The starting design is an 81-residue minibinder with three helices, and it has no reliably predicted place on its target, a DinB family protein from a Flavobacteriales bacterium. Every structure here is computed, and every effect comes from comparing predicted interfaces, not from measurement.

The target sequence: MQPLVAYNVSVLEKIDQVLLQLSDEEMARPSDLLFGSSVGQHFRHILEFYECLLAHVREGSFSYDRRQRNLLIETEVTAARASAVRSISLLNELREDKVLAMESELPDTPDMSSQMTTLKRELAYLADHGVHHLAMIRIALEQELKHVSFPDHLGVAASTRNFRQR

The starting design: DDDEDDDDLDLEDIEAILELIQKVAELFKEFMKDGDTEEYAEKLEKLIKDFKENHDPELFKEFRKLFPYFMDFWIDLLPGR

Predicted starting complex, target first:
Amino acid sequence: MQPLVAYNVSVLEKIDQVLLQLSDEEMARPSDLLFGSSVGQHFRHILEFYECLLAHVREGSFSYDRRQRNLLIETEVTAARASAVRSISLLNELREDKVLAMESELPDTPDMSSQMTTLKRELAYLADHGVHHLAMIRIALEQELKHVSFPDHLGVAASTRNFRQR
Amino acid sequence: DDDEDDDDLDLEDIEAILELIQKVAELFKEFMKDGDTEEYAEKLEKLIKDFKENHDPELFKEFRKLFPYFMDFWIDLLPGR
């Protein structure tokens, strides 16, 4: 449990390190490398998945498809950083794995699908989800903004880092 | 049933979008291996340009709406299925 919590905290800390270097305009700027999306939209997507899971651990049921959206997160650096800090705080309170119900929307029906998962399974998913969106963010920022310094391992798969024996 | 949607894109259009998504996923996979952002960006711009030249502009708009969802599916398919 704790190694997976620490990994997710490291993902959010890397997000915060990048956010500290951006202006709100740079957050909101559309990028052709992101197919017209902004880096802020990718940050919001990562952060809202964390907020969704962590807000519902005690209740035992959640839905990423029905997550609350806060559009300030994609355009205001301070809002995005506040989200990251809140999720880091909640992650550090986790102690034990737990069975959760995940509800998902289906095409062609108003009904929800429900499947069983665990907190550890979802934390592993969120870390991989976050790393892949961060890779997209890195591509856009590295090509478009020279002043941004990237944390080590941003967008590098965990298996590659582990092979390096770090 | 009731036919509320899905008639804006024909099967050929859907196949074109899925092919572009697959090619982008392949480029991204190569980027994840060697980290060459300039090479990735150059190849991606060429794929997009070729797609826009061969298809109705509305089709790329549909691709842009769908791609974030396919990126999440792609992550789901990698390690855990």

Mutations always belong to the binder. Each variant is built on, and compared with, the working design, meaning the best so far.

Is it correct to say that Thr37Ile + Met71Thr + Ile75Tyr is predicted to outperform the starting design? No, it underperforms. Position 37 in helix 2 loses a hydroxyl, while positions 71 and 75 in helix 3 each gain one. Neither design docks convincingly, so contacts cannot explain the decline.

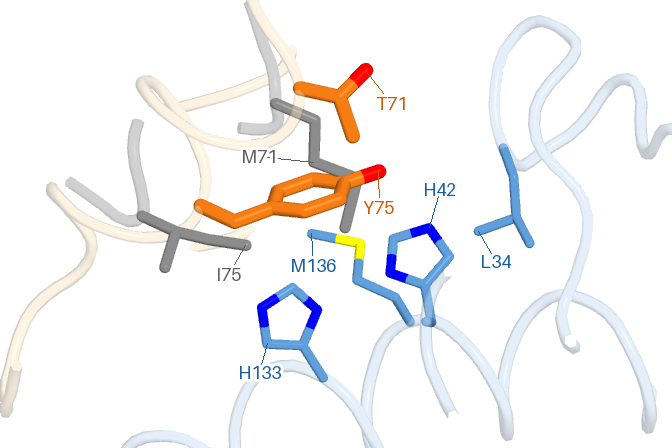
Ile75Tyr and Met71Thr near target Leu34, His42, His133 and Met136, with the old binder laid onto the new pose, old side chains gray, new ones orange and target residues blue. Dashes in these pictures mark polar contacts in a single prediction; the text follows the consensus of the predictions, so the two can differ.

Does Phe28Val + Phe63Tyr + Met71Arg bring about stronger binding? No, predicted binding weakens. Helix 1 gives up an aromatic ring, and helix 3 takes on a hydroxyl and a positive charge. Losing nonpolar surface may be the cost, but the placement is too uncertain to tell.

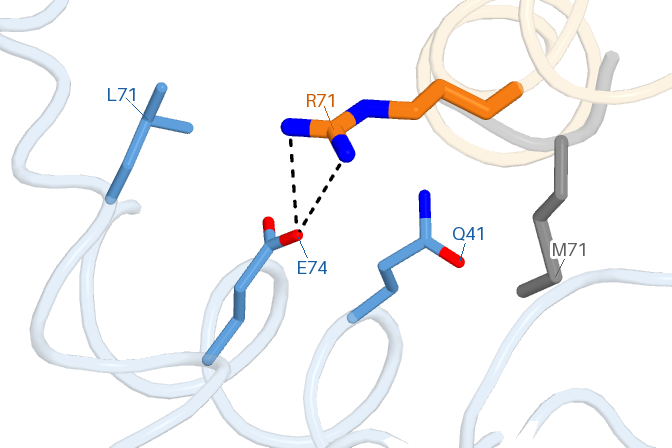
Met71Arg near target Gln41, Leu71 and Glu74, with the old binder laid onto the new pose.

Will the target be bound less tightly after Phe28Gly + Arg64Glu + Asp72Gly? Yes, less tightly, according to the prediction. Glycine enters helices 1 and 3, and the charge at 64 reverses. Glycine tends to loosen helices, a plausible cause, though there is still no trustworthy interface to inspect.

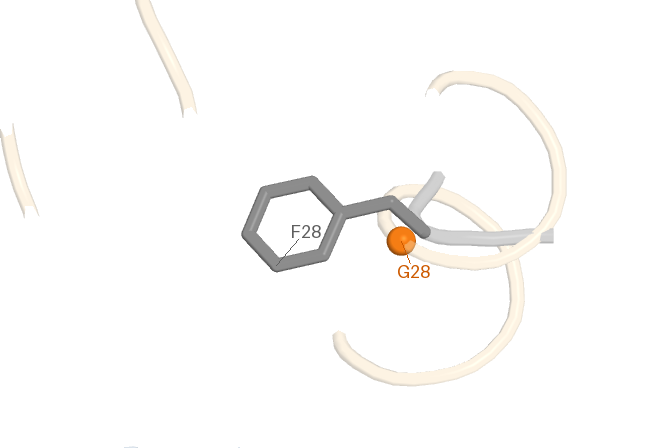
Phe28Gly, with the old binder laid onto the new pose and no target residue close enough to draw.

How would binding shift if the binder took on Met32Leu + Phe70Ser + Ile75Leu? It is predicted to stay about the same. This variant does find a definite position: Leu32 in helix 1 rests on target His132, with a backbone hydrogen bond to target Arg164. In helix 3, Leu75 meets target His132 and His133, while Ser70 has no lasting partner. A clearer pose alone brings no advantage, and the starting design stays.

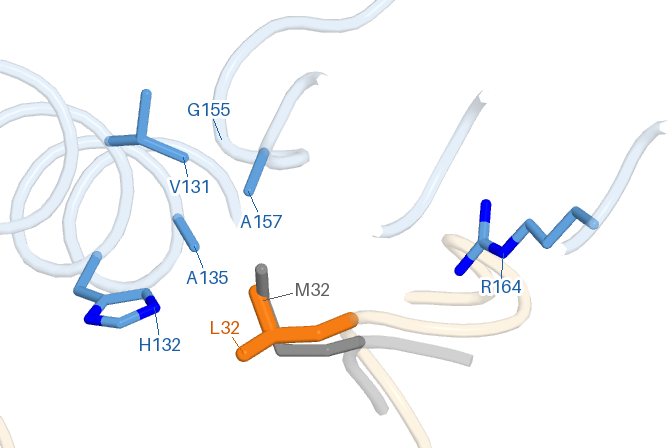
Met32Leu with target Val131, His132, Ala135 and Arg164.

True or false: Gly35Ile + Tyr40Met + Ile75Thr makes for a weaker binder? False; predicted binding barely shifts. Met40 in helix 2 lies against target Ile139, Thr75 touches target Tyr125 and His129, and Ile35, in a binder loop, makes no consistent contact. These contacts yield no net gain, and the mutations are dropped.

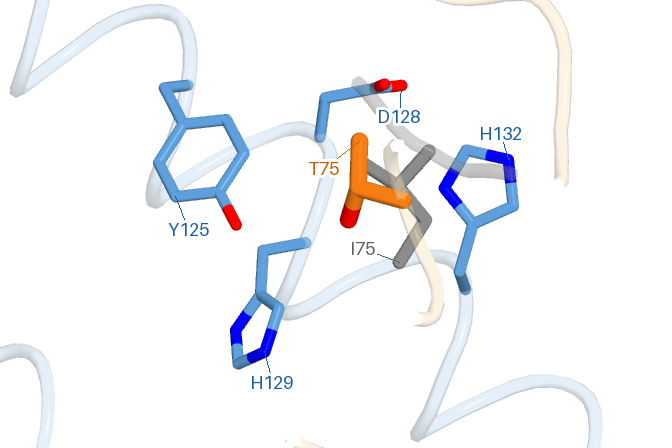
Ile75Thr with target Tyr125, Asp128, His129 and His132.

Is it correct to say that Val24Ala + Leu44Lys + Leu78Val outperforms the working design? No, it is predicted to underperform. Nonpolar side chains shrink in helices 1 and 3, and one in helix 2 becomes charged. Hydrophobic packing may suffer, but with neither design firmly placed, that is a guess.

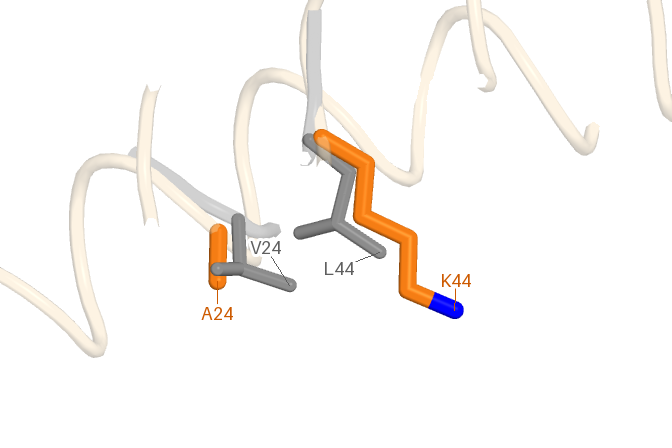
Leu44Lys and Val24Ala, with the old binder laid onto the new pose and no target residue near enough to show.

Does Arg64Lys + Ile75Phe + Pro79Ala bring about stronger binding? Yes, predicted binding is far stronger, and this becomes the working design. Helix 3 now settles along the target: Lys64 lies on target Phe35, Phe75 on target His132, His133 and Met136, and Ala79 on target Tyr125, Asp128 and His129. A flat aromatic ring suits histidine and methionine neighbours, and replacing proline probably lets the helix end more regularly. This variant alone cannot divide the credit.

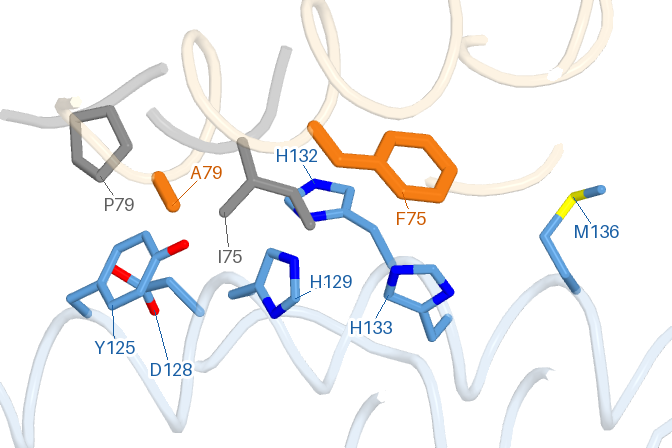
Ile75Phe and Pro79Ala with target Tyr125, Asp128, His129, His132, His133 and Met136.

Will the target be bound less tightly after Ala41Lys + Phe75Tyr + Arg81Glu? Yes, far less tightly in the prediction. Lys41 in helix 2 keeps alanine's partners, target Leu33 and Gln143. Tyr75 leaves target His133 and Met136 for Tyr125, Asp128 and His129, hydrogen bonding to the aspartate. Meanwhile binder Ala79 loses target Tyr125 and Asp128, and binder Asp76 loses its hydrogen bond to that tyrosine. At the binder's tail, Glu81 forfeits arginine's salt bridge to target Glu122 and its packing against target Met102 and Tyr125. One new hydrogen bond apparently cannot repay all that.

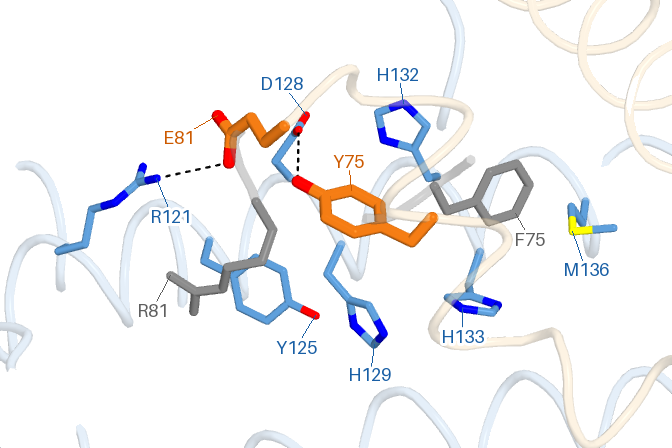
Phe75Tyr and Arg81Glu with target Arg121, Tyr125, Asp128, His129, His132, His133 and Met136.

How would binding shift if the binder took on Phe60Tyr? It is predicted to strengthen, and Tyr60 joins the working design. Either ring at this helix 3 position only grazes target Phe35. The gain belongs to one added hydroxyl, yet the contacts do not reveal why.

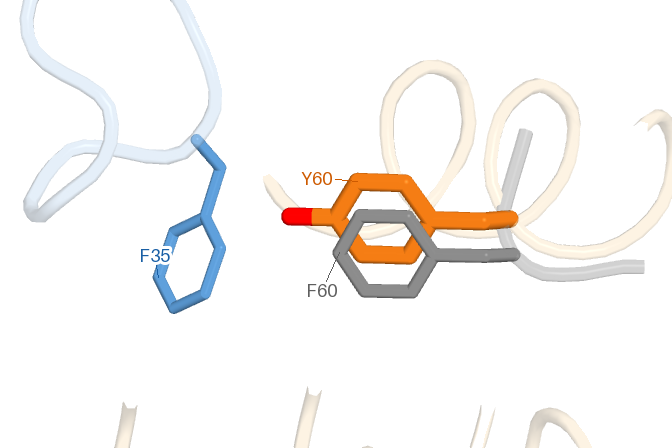
Phe60Tyr with target Phe35.

True or false: Phe75Ile makes for a weaker binder? True; predicted binding weakens, so Phe75 stays. Isoleucine holds on to target His132 and His133 and picks up His129, but no longer reaches Met136. Binder Ala79 loses target His129, while binder Asp76 gains packing against target Tyr125. This lone reversal shows that phenylalanine contributes in its own right, probably because its ring spans the histidines and the methionine.

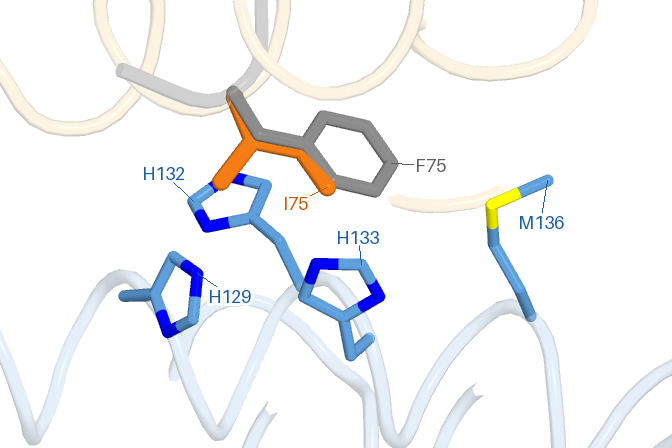
Phe75Ile with target His129, His132, His133 and Met136.

Is it correct to say that Thr37Leu + Lys64His + Arg81Met outperforms the working design? No, it is predicted to fall far short, and it loses its settled position. Thr37 sits against target Ile139, Glu142 and Gln143 in the working design, with a hydrogen bond to Glu142 that a leucine side chain cannot make. Methionine cannot replace Arg81's salt bridge to target Glu122, although it removes a like charge near target Arg121. Histidine may also fit target Phe35 less well than lysine's flexible chain. Any of these could contribute.

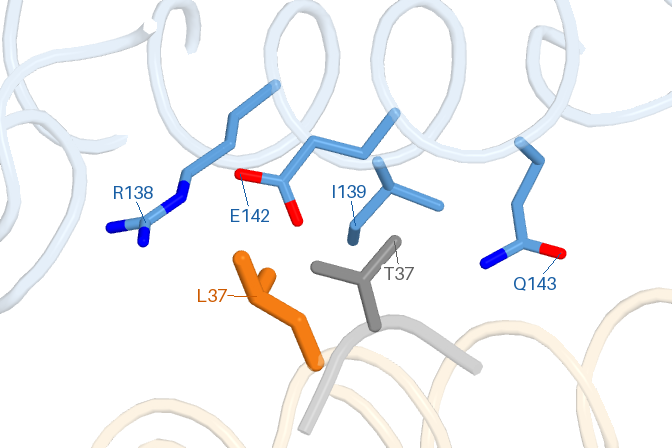
Thr37Leu with target Arg138, Ile139, Glu142 and Gln143.

Does Asp10Thr + Asp34Thr + Thr37Ser bring about stronger binding? Yes, stronger binding is predicted, and all three mutations carry forward. Ser37 stays against target Ile139 and Glu142, keeps the hydrogen bond to Glu142 and adds one to Gln143. Thr34, at the end of helix 1, now brushes target Arg164, while binder loop position 10 remains out of steady contact. The extra hydrogen bond is an appealing explanation, but removing two negative charges may matter too.

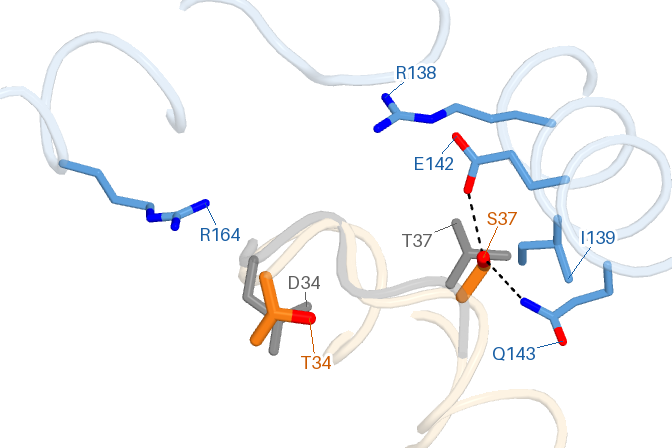
Thr37Ser and Asp34Thr with target Arg138, Ile139, Glu142, Gln143 and Arg164.

Will the target be bound less tightly after Met32Leu + Ser37Ile + Tyr60Phe? Yes, modelled binding is far weaker. Leu32 trades target Ala135 for His132 and a backbone hydrogen bond to Arg164. Ile37 presses against target Arg138, Ile139, Glu142 and Gln143 but loses serine's hydrogen bonds, and Phe60 slips away from target Phe35. Elsewhere, binder Phe31 loses target Arg138 and binder Ile48 gains target Phe35. The likely costs are a nonpolar side chain among polar partners at 37 and the undoing of the helpful mutation at 60.

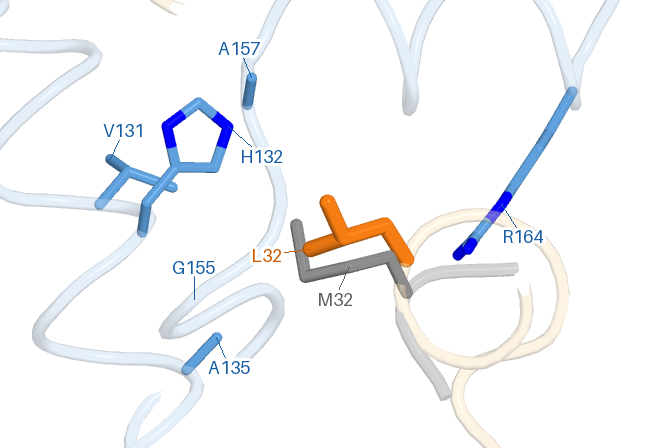
Met32Leu with target Val131, His132, Ala135 and Arg164.

How would binding shift if the binder took on Ile14Leu + Met32Leu + Glu38Gly? It is expected to hardly move, so the working design stands. Leu32 again gives up target Ala135 and gains the backbone hydrogen bond to target Arg164. Position 14 in helix 1 stays off the interface, and position 38 in helix 2 only skims target Gln143 either way. Leu32 seems tolerated here, which points toward the other two mutations as the source of the previous variant's loss.

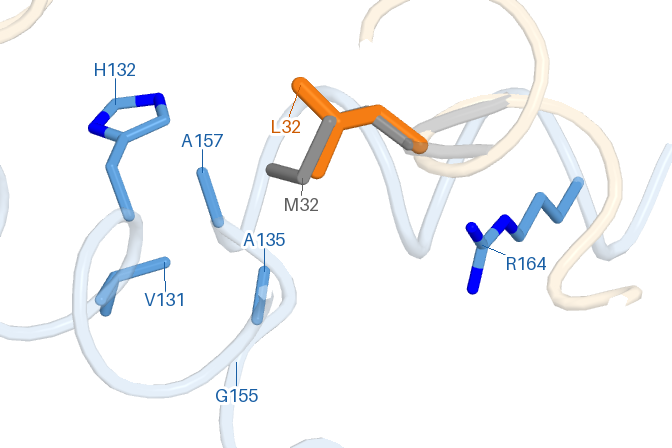
Met32Leu with target His132, Ala135, Gly155, Ala157 and Arg164.

True or false: Leu77Tyr makes for a weaker binder? False; computed binding barely shifts, and the mutation is not kept. Although its neighbours in helix 3 meet the target, position 77 makes no lasting contact with either side chain, which probably explains the indifference.

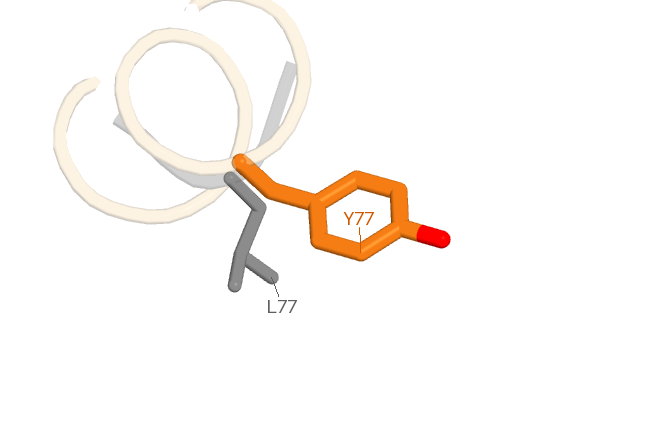
Leu77Tyr, with no target residue close enough to draw.

The best design overall carries Asp10Thr + Asp34Thr + Thr37Ser + Phe60Tyr + Arg64Lys + Ile75Phe + Pro79Ala. It is predicted to bind far better than the starting design, through a confidently modelled interface.

Its sequence: DDDEDDDDLTLEDIEAILELIQKVAELFKEFMKTGDSEEYAEKLEKLIKDFKENHDPELYKEFKKLFPYFMDFWFDLLAGR

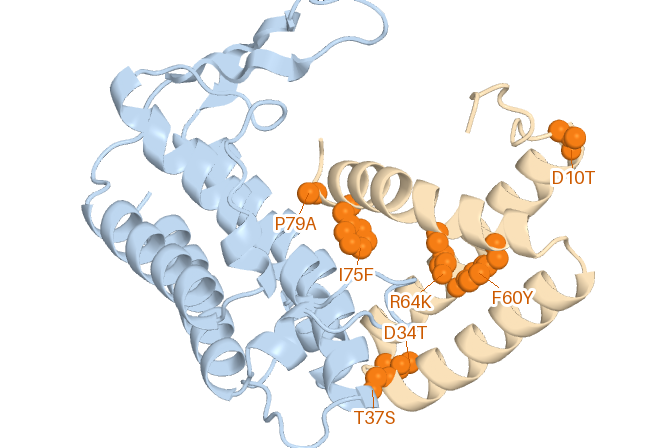
The whole final complex, with the target pale blue, the binder pale orange and side chains that differ from the start as orange spheres.

So what does this target want from a binder? The predictions favor a broad hydrophobic face against the target helix bearing His132, Ala135, Met136 and Ile139, supplied by binder Phe28, Phe31, Met32, Tyr40, Met71, Phe75 and Leu78. Of these, only Phe75 is tested alone, and it beats isoleucine. A second cluster, binder Val24, Leu44, Phe63, Lys64 and Phe67, gathers around target loop residue Phe35, with tyrosine preferred to phenylalanine at nearby binder position 60.

At the edges, the predictions favor a small hydroxyl side chain at 37 for target Glu142 and Gln143, alanine at 79 and aspartate at 76 against target Tyr125, and arginine at 81 for target Glu122. They disfavor bulky nonpolar residues at 37, tyrosine at 75, losing the positive charge at 81, and shrinking or charging the hydrophobic face, though each of these warnings rests on mutations made in combination.